Designing a minibinder against thiamin pyrophosphokinase 1

The target is thiamin pyrophosphokinase 1 from a nematode of the family Strongyloididae, possibly a single domain of the protein. Its binding site spans helices and neighboring loops, where nonpolar side chains lie among polar groups and exposed backbone.

Target sequence: MSKSILHILPWINNSDQTVAIWLNSPVNEKNDIKLYSHIWNNAILRYCTDGSSNLVAKYQDEYNLKDPNYIVGDFDSITEYSRNYFKNKSQFIHAPNQDFTDFSKVLHQITLNSLFPNINKILALGGLSGRFDHSLASLNSILMFQKSISEEQIKTYLIDENNLITITSASETIVKITPNMDNLTGKCGYIPIMQEKTVVTTEGYKWNLENEEIFFGGLISTSNEIEKDVLLIKSNQPIILYFEIKK

Starting minibinder, 92 residues: SGLWKGASKEEALKDAKALAKRFKEKELIAEALEEMAALDDEEEIVEVFRKYAKKLKKKGQELNVLFIFEFALSFIDDEELKERVLEIVRER

Predicted starting complex, target first:
């Protein structure tokens, strides 16, 4: 039996052990850069994919963004302006392999970084907008990464202006809510993702399950609500934890 | 080229094993790294990589294959052999 403790707003603590990844996804220009800039600037390491370097260049002065440490990709979507802008500020890593997503390529690059032994948290900005199949690919990249890493060592999150998502890796997960409720609407869910039978027991939600199977085509928990200041999730399989962020 | 290009095999092996400690199949990965580091012949390095890439794929460890790929590439200069290593990564 394994146990994991999550803080509901993962950007509040342990920034010196946190990697930020800016994924090349559409960004709502109004207000969503403020959260991104906070996460970005406090991380110990900052990675861009090709097109996200364009976003950093565009917003750097307005939001006082730090330079990316690394820009990873085949360099098809980075503009000439951004390439020149970062050529003496960031290390470019050519990753032309078409069999892996940009997110998986960055996750791989993180494992090669000399600071990797000290990283316990990866916060990926974006990856949940635009094409829906890309959002599913982002979830798959987290699953692949979690399978390659020893259980409970590194927590990986997808974050945009409205959404906070992680995938559990332990049989028991404790989510600590207080004092961070001010950033959340309270709406949440827990959703199966594995082909194998998923059985959950939950506490602290408005609607809880006890030893119940969840699966697409049957029961899934959406439009749930945070009720207690601690959530308990027991599961025999990885599951998606979703939380809605206030704008 | 690979992450440890220009490093000695002993130095690369030490660094790679330190990073690999966080991987689920760290013993299998260490085996792969040690076997490749013991070889001077690039074609033999490719065949050791193929052997361990297959073992890791059977265990569902696709991203760990990319890790040992970086090590293999650090000691291969032949462009045709580099392409062969990449093809092995892509094999299902």
């Amino acid at each position: 039996m394994s146990k994991s403790i999550l803080h509901i707003l993962p950007w509040i603590n342990n920034s010196d052990q946190t990697v930020a990844i800016w994924l090349n996804s559409p960004v709502n220009e109004k207000n969503d850069i403020k959260l991104y800039s906070h996460i970005w600037n406090n991380a110990i390491l900052r990675y861009c994919t090709d097109g996200s370097s364009n976003l950093v260049a565009k917003y750097q002065d307005e939001y006082n963004l730090k330079d990316p440490n690394y820009i990873v990709g085949d360099f098809d979507s980075i503009t000439e302006y951004s390439r020149n802008y970062f050529k003496n500020k960031s290390q470019f890593i050519h990753a032309p392999n078409q069999d892996f997503t940009d997110f998986s390529k960055v996750l791989h690059q993180i494992t090669l970084n000399s600071l990797f032994p000290n990283i316990n948290k990866i916060l990926a900005l974006g990856g949940l907008s635009g094409r829906f199949d890309h959002s599913l690919a982002s979830l798959n990249s987290i699953l692949m990464f979690q399978k390659s890493i020893s259980e409970e060592q590194i927590k990986t999150y997808l974050i945009d202006e409205n959404n906070l998502i992680t995938i559990t890796s332990a049989s028991e997960t404790i989510v600590k809510i207080t004092p961070n409720m001010d950033n959340l609407t309270g709406k949440c869910g827990y959703i199966p993702i594995m082909q194998e039978k998923t059985v959950v027991t939950t506490e602290g939600y408005k609607w809880n399950l006890e030893n119940e199977e969840i699966f697409f085509g049957g029961l899934i928990s959406t439009s749930n609500e945070i009720e207690k200041d601690v959530l308990l999730i027991k599961s025999n399989q990885p599951i998606i934890l979703y939380f809605e962020i206030k704008k | 080229s690979g992450l440890w290009k220009g490093a000695s095999k002993e130095e690369a092996l030490k660094d790679a094993k330190a990073l690999a400690k966080r991987f689920k199949e760290k013993e299998l990965i260490a085996e792969a790294l040690e076997e490749m580091a013991a070889l001077d012949d690039e074609e033999e390095i490719v065949e050791v990589f193929r052997k361990y890439a297959k073992k890791l794929k059977k265990k569902g460890q696709e991203l760990n294959v990319l890790f040992i790929f970086e090590f293999a590439l650090s000691f291969i200069d032949d462009e045709e052999l580099k392409e062969r290593v990449l093809e092995i990564v892509r094999e299902r």

All structures and effects on binding here come from computation, not experiment.

1. L3H changes a loop near the binder's amino terminus, where Leu3 rests against target Leu112. Think of L3H as a large predicted upgrade to binding. Histidine keeps that contact and adds a hydrogen bond to the Leu112 backbone, while binder Trp4 and Glu70 gain contacts with target Leu112 and His108, respectively. A ring that can both pack and hydrogen-bond probably anchors the loop. The mutation is carried forward.

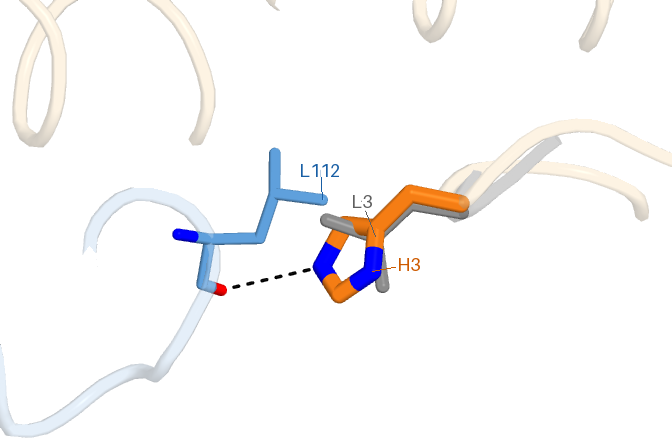
L3H beside target Leu112, with the old side chain in gray, the new one in orange and the target in blue. Only one of the repeated predictions is pictured each time, with dashes for its possible hydrogen bonds; some don't hold up in repeat predictions, and the text doesn't count them.

2. F23M replaces a binder loop residue that touches target Thr111, Phe116 and Ile149. In this variant, predicted binding is about as strong as in the best design so far. Methionine retains only the Thr111 contact, suggesting that a flexible nonpolar chain of sufficient reach can stand in for the ring. Phe23 stays.

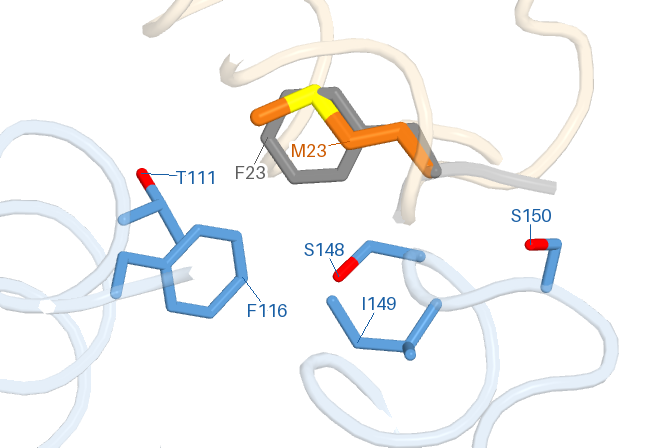
F23M with target Thr111, Phe116 and Ile149.

3. L63F alters binder helix 4, where Leu63 meets target Phe100, Met144 and Phe145. If L63F is made, binding is expected to be better. The ring gives up Phe100, keeps Met144 and Phe145, and reaches target Ser104, Leu107 and His108, while the residue's backbone hydrogen-bonds to target Ser148. The larger side chain probably fills the space between these target helices more fully. The mutation is kept.

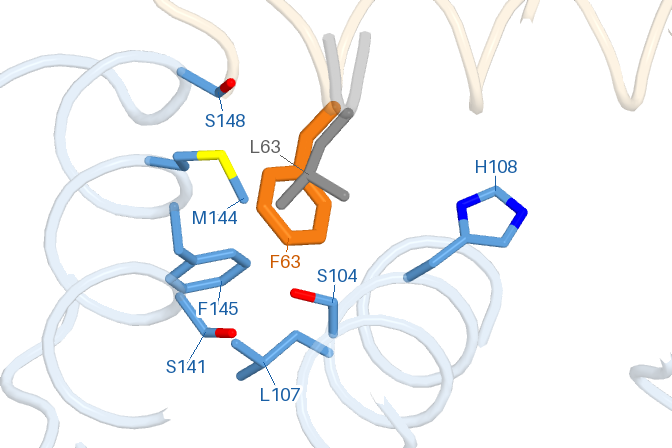
L63F among target Ser104, Leu107, His108, Met144 and Phe145.

4. L66Y lies a turn farther along helix 4, where Leu66 contacts target Phe100 and His108. The model predicts impaired binding. Tyrosine touches the same partners without gaining a hydrogen bond, and binder Phe63 loses contact with target Ser104. The added bulk may disturb neighboring packing, and Leu66 is retained.

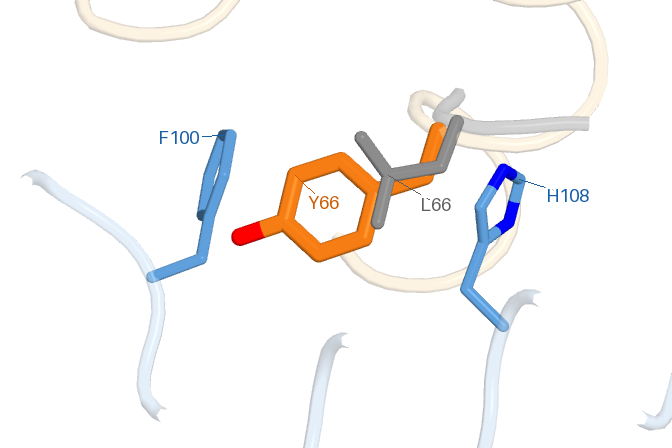
L66Y beside target Phe100 and His108.

5. R22L changes binder helix 1. Arg22 lies against target Phe116, Pro117 and Ile154 and hydrogen-bonds to the backbones of Phe116, Pro117, Ile119 and Gln153, as well as the Gln153 side chain. Think of R22L as a large downgrade to predicted binding. Leucine still touches Phe116 and Pro117 and keeps a backbone link to target Ser150, but the other hydrogen bonds vanish. The likely cause is loss of the guanidinium group, a donor well suited to backbone carbonyls. Arg22 stays.

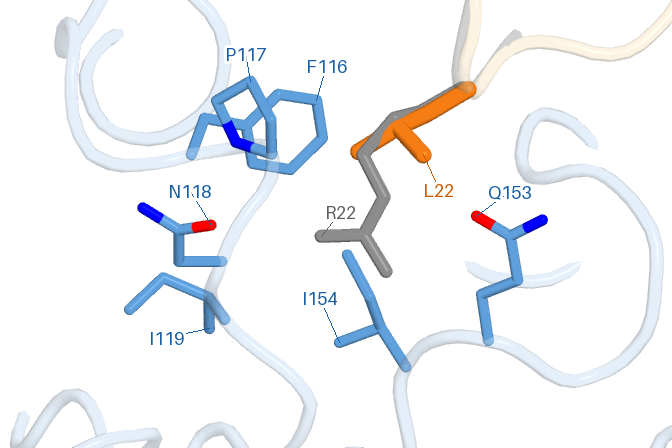
R22L with target Phe116, Pro117, Ile119, Gln153 and Ile154.

6. F23Y adds a hydroxyl to binder Phe23, which now contacts target Thr111, Phe116 and Ser148. In this variant, modelled binding is weaker than in the best design so far. Tyrosine hydrogen-bonds to Thr111 and reaches target Ile149 but leaves Phe116. The new bond may not repay the cost of taking a hydroxyl out of water. The mutation is dropped.

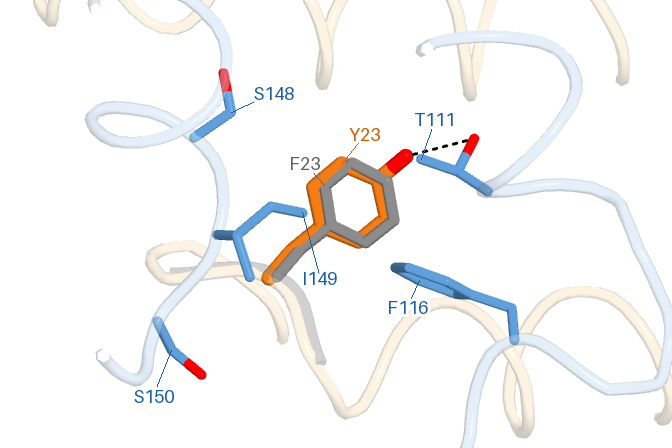
F23Y near target Thr111, Phe116, Ser148 and Ile149.

7. F67Y adds a hydroxyl in helix 4, where binder Phe67 leans on target Leu112. If it is made, binding is expected to be poorer. Tyrosine keeps that contact but forms no hydrogen bond to the target, and binder Arg22 loses its bond to target Pro117 as other contacts shift. An unpartnered hydroxyl may suit this surface poorly. Phe67 remains.

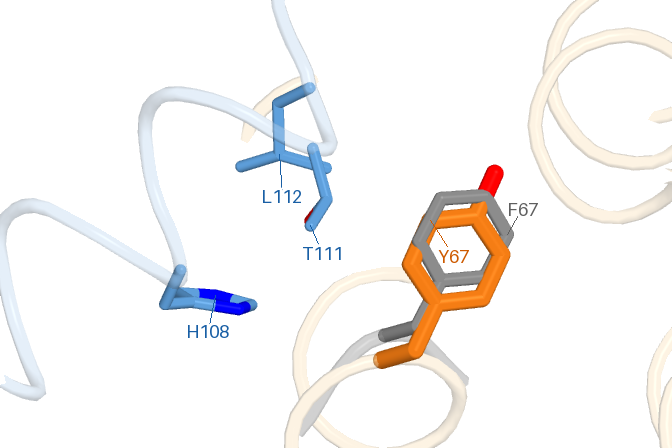
F67Y with target His108, Thr111 and Leu112.

8. N64Y replaces a helix 4 residue that only grazes target Ser148. The model predicts essentially unaltered binding. Tyrosine packs against Ser148 and hydrogen-bonds to its backbone, but binder Phe23 and Phe63 lose their own interactions with that serine. Gains and losses may cancel, and the mutation is not adopted.

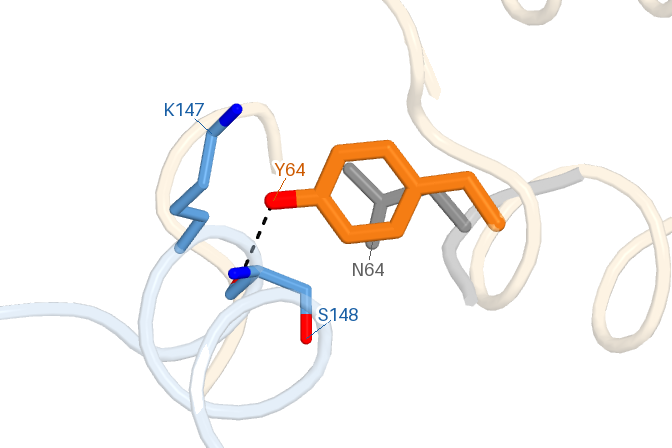
N64Y beside target Lys147 and Ser148.

9. F23V puts a short, branched side chain where binder Phe23 meets target Thr111, Phe116 and Ser148. Think of F23V as a large predicted downgrade to binding. Valine loses Thr111 and only skims the nearby target surface. Since methionine reaches Thr111 and is tolerated, valine is probably too short. Phe23 is kept.

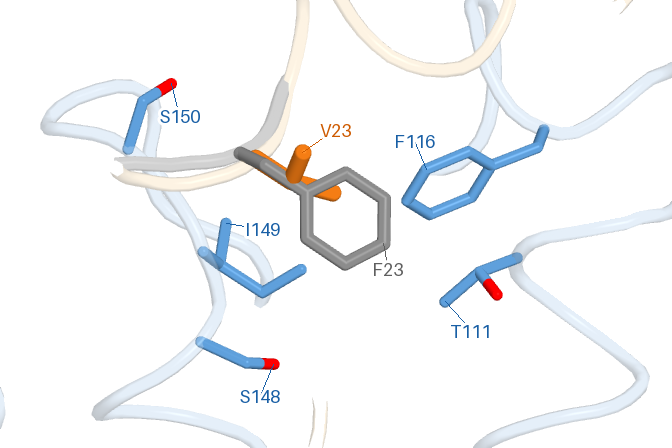
F23V with target Thr111, Phe116, Ser148, Ile149 and Ser150.

10. L19K introduces a charge in helix 1, where binder Leu19 touches target Leu112, Phe116 and Pro117. In this variant, computed binding about matches that of the best design so far. Lysine preserves those contacts and hydrogen-bonds to the Leu112 backbone, although binder Phe23 parts from Phe116. Its long hydrocarbon stem presumably substitutes for leucine. Leu19 stays.

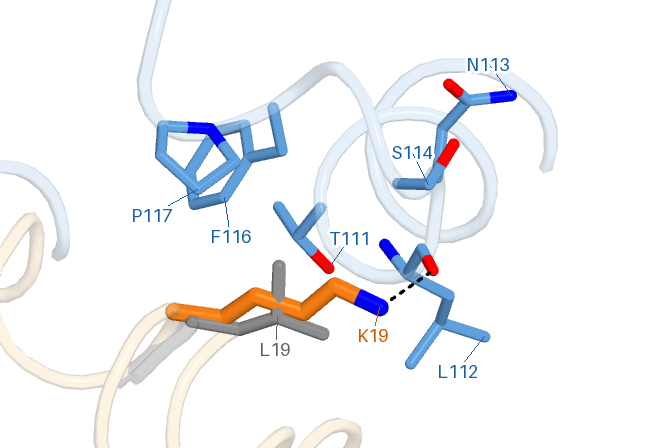
L19K near target Leu112, Phe116 and Pro117.

11. R90K alters binder helix 5, where Arg90 lies against target Asp99 and forms a salt bridge with it. If R90K is made, binding is expected to be comparable. Lysine keeps the contact without the salt bridge, suggesting that this charge pair contributes little. Arg90 remains.

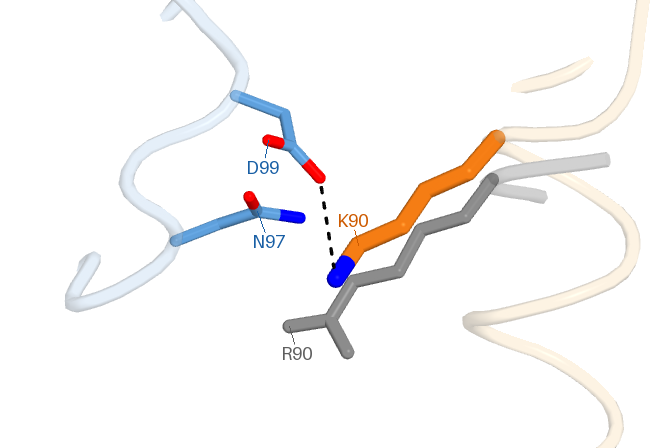
R90K beside target Asn97 and Asp99.

12. N64G removes the side chain of binder Asn64, which scarcely reaches target Ser148. The model predicts improved binding. Glycine itself makes little contact, but the backbone of binder Glu62 gains a hydrogen bond to Ser148, and binder Phe67 reaches target Thr111. The benefit seems indirect, perhaps from letting helix 4 settle against the target. The mutation is carried forward.

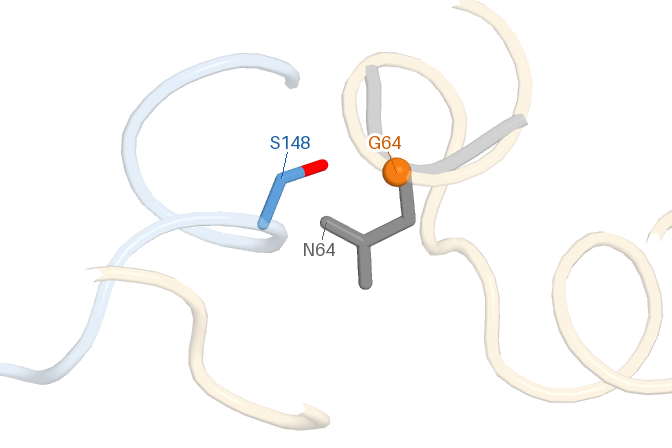
N64G beside target Ser148.

13. E70H changes a helix 4 residue that hydrogen-bonds to target His108 and touches both His108 and Leu112. Think of E70H as a downgrade to predicted binding. Histidine makes the same interactions, so the contacts do not explain the result. Glu70 is retained.

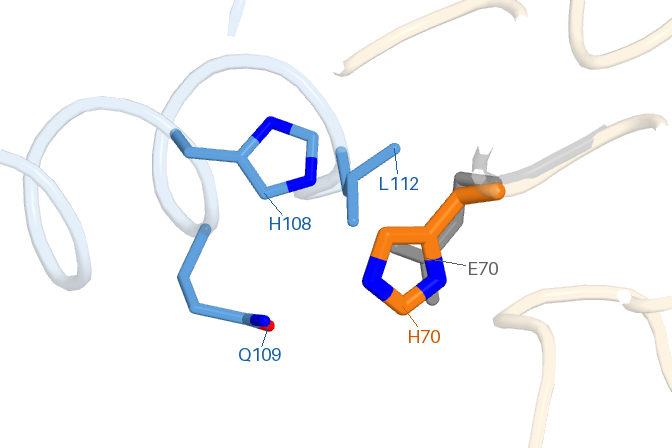
E70H with target His108, Gln109 and Leu112.

14. K24T alters a binder loop residue whose backbone hydrogen-bonds to that of target Ser148. In this variant, predicted binding is about as strong as in the best design so far. Threonine keeps the link and adds hydrogen bonds to the backbones of target Lys147 and Ser148, which may merely replace bonds to water. Lys24 stays.

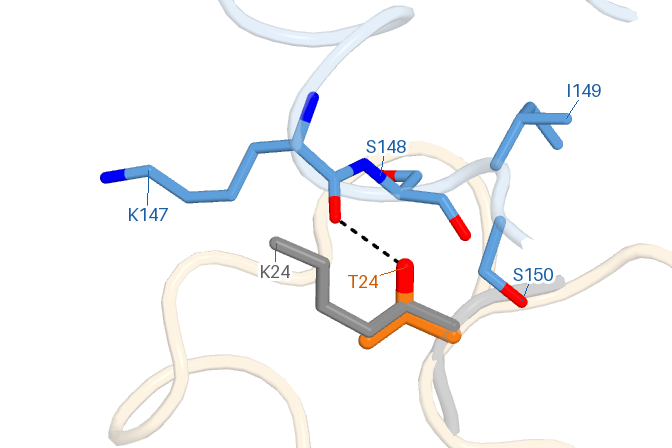
K24T alongside target Lys147, Ser148, Ile149 and Ser150.

15. G60Y adds a ring at binder Gly60, a loop residue in marginal contact with target Lys147 and Ser148. If G60Y is made, binding is expected to be similar. Tyrosine engages them no more closely, which probably explains the lack of effect. Gly60 remains.

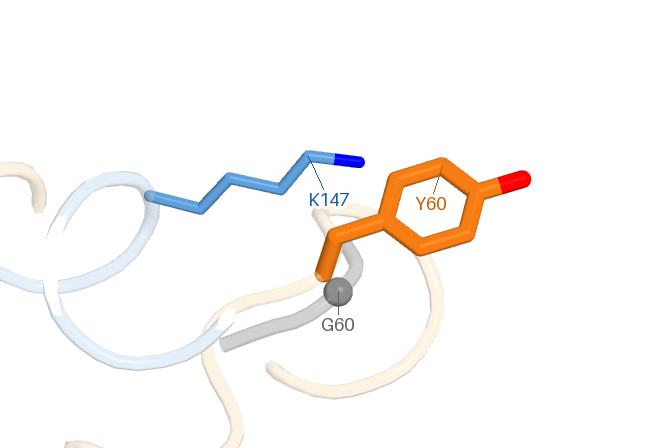
G60Y near target Lys147.

16. E70S shortens binder Glu70, which contacts target Leu112 and His108 and hydrogen-bonds to the latter. The model predicts roughly unchanged binding. Serine keeps the hydrogen bond and the Leu112 contact but no longer packs against His108. Negative charge therefore seems dispensable here, and its loss alone is unlikely to explain the histidine result. Glu70 stays.

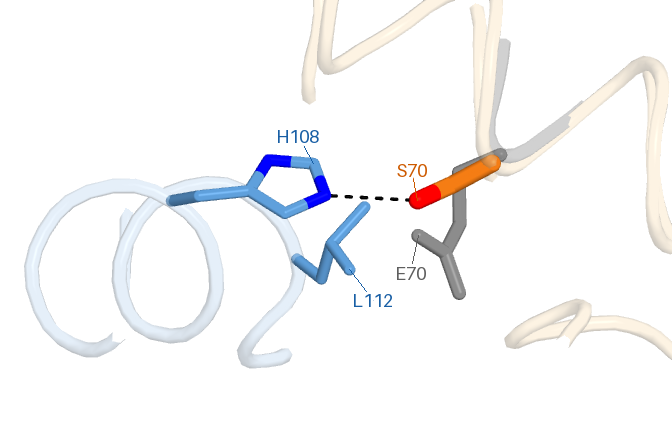
E70S beside target His108 and Leu112.

The best design overall is L3H+L63F+N64G. It is predicted to bind far better than the starting design, and its interface is modelled with confidence.

Final sequence: SGHWKGASKEEALKDAKALAKRFKEKELIAEALEEMAALDDEEEIVEVFRKYAKKLKKKGQEFGVLFIFEFALSFIDDEELKERVLEIVRER

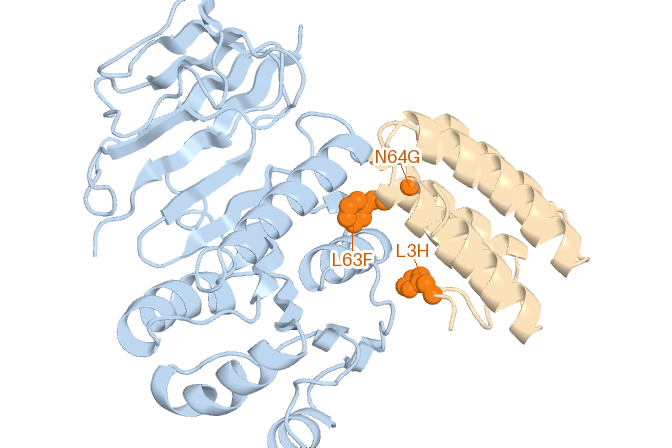
The final complex, with the target in pale blue, the binder in pale orange and the L3H+L63F+N64G changes as orange spheres.

The predictions favor a binder that combines nonpolar packing with hydrogen bonds to the target's backbone. Binder Arg22 appears to be the main polar anchor, and His3 both packs against and hydrogen-bonds to target Leu112. On helix 4, the preferred residues are phenylalanine at 63 to bridge the target helices, glycine at 64, and nonpolar Leu66 and Phe67. Binder position 23 calls for a nonpolar side chain long enough to reach target Thr111, such as phenylalanine or methionine.

On the same predictions, the binder substitutions to avoid are leucine at 22, valine at 23, tyrosine at 23, 66 or 67, and histidine at 70, where glutamate and serine both serve. Positions 19, 24, 60 and 90 tolerate the mutations tried, and an extra hydrogen bond alone does not ensure better predicted binding.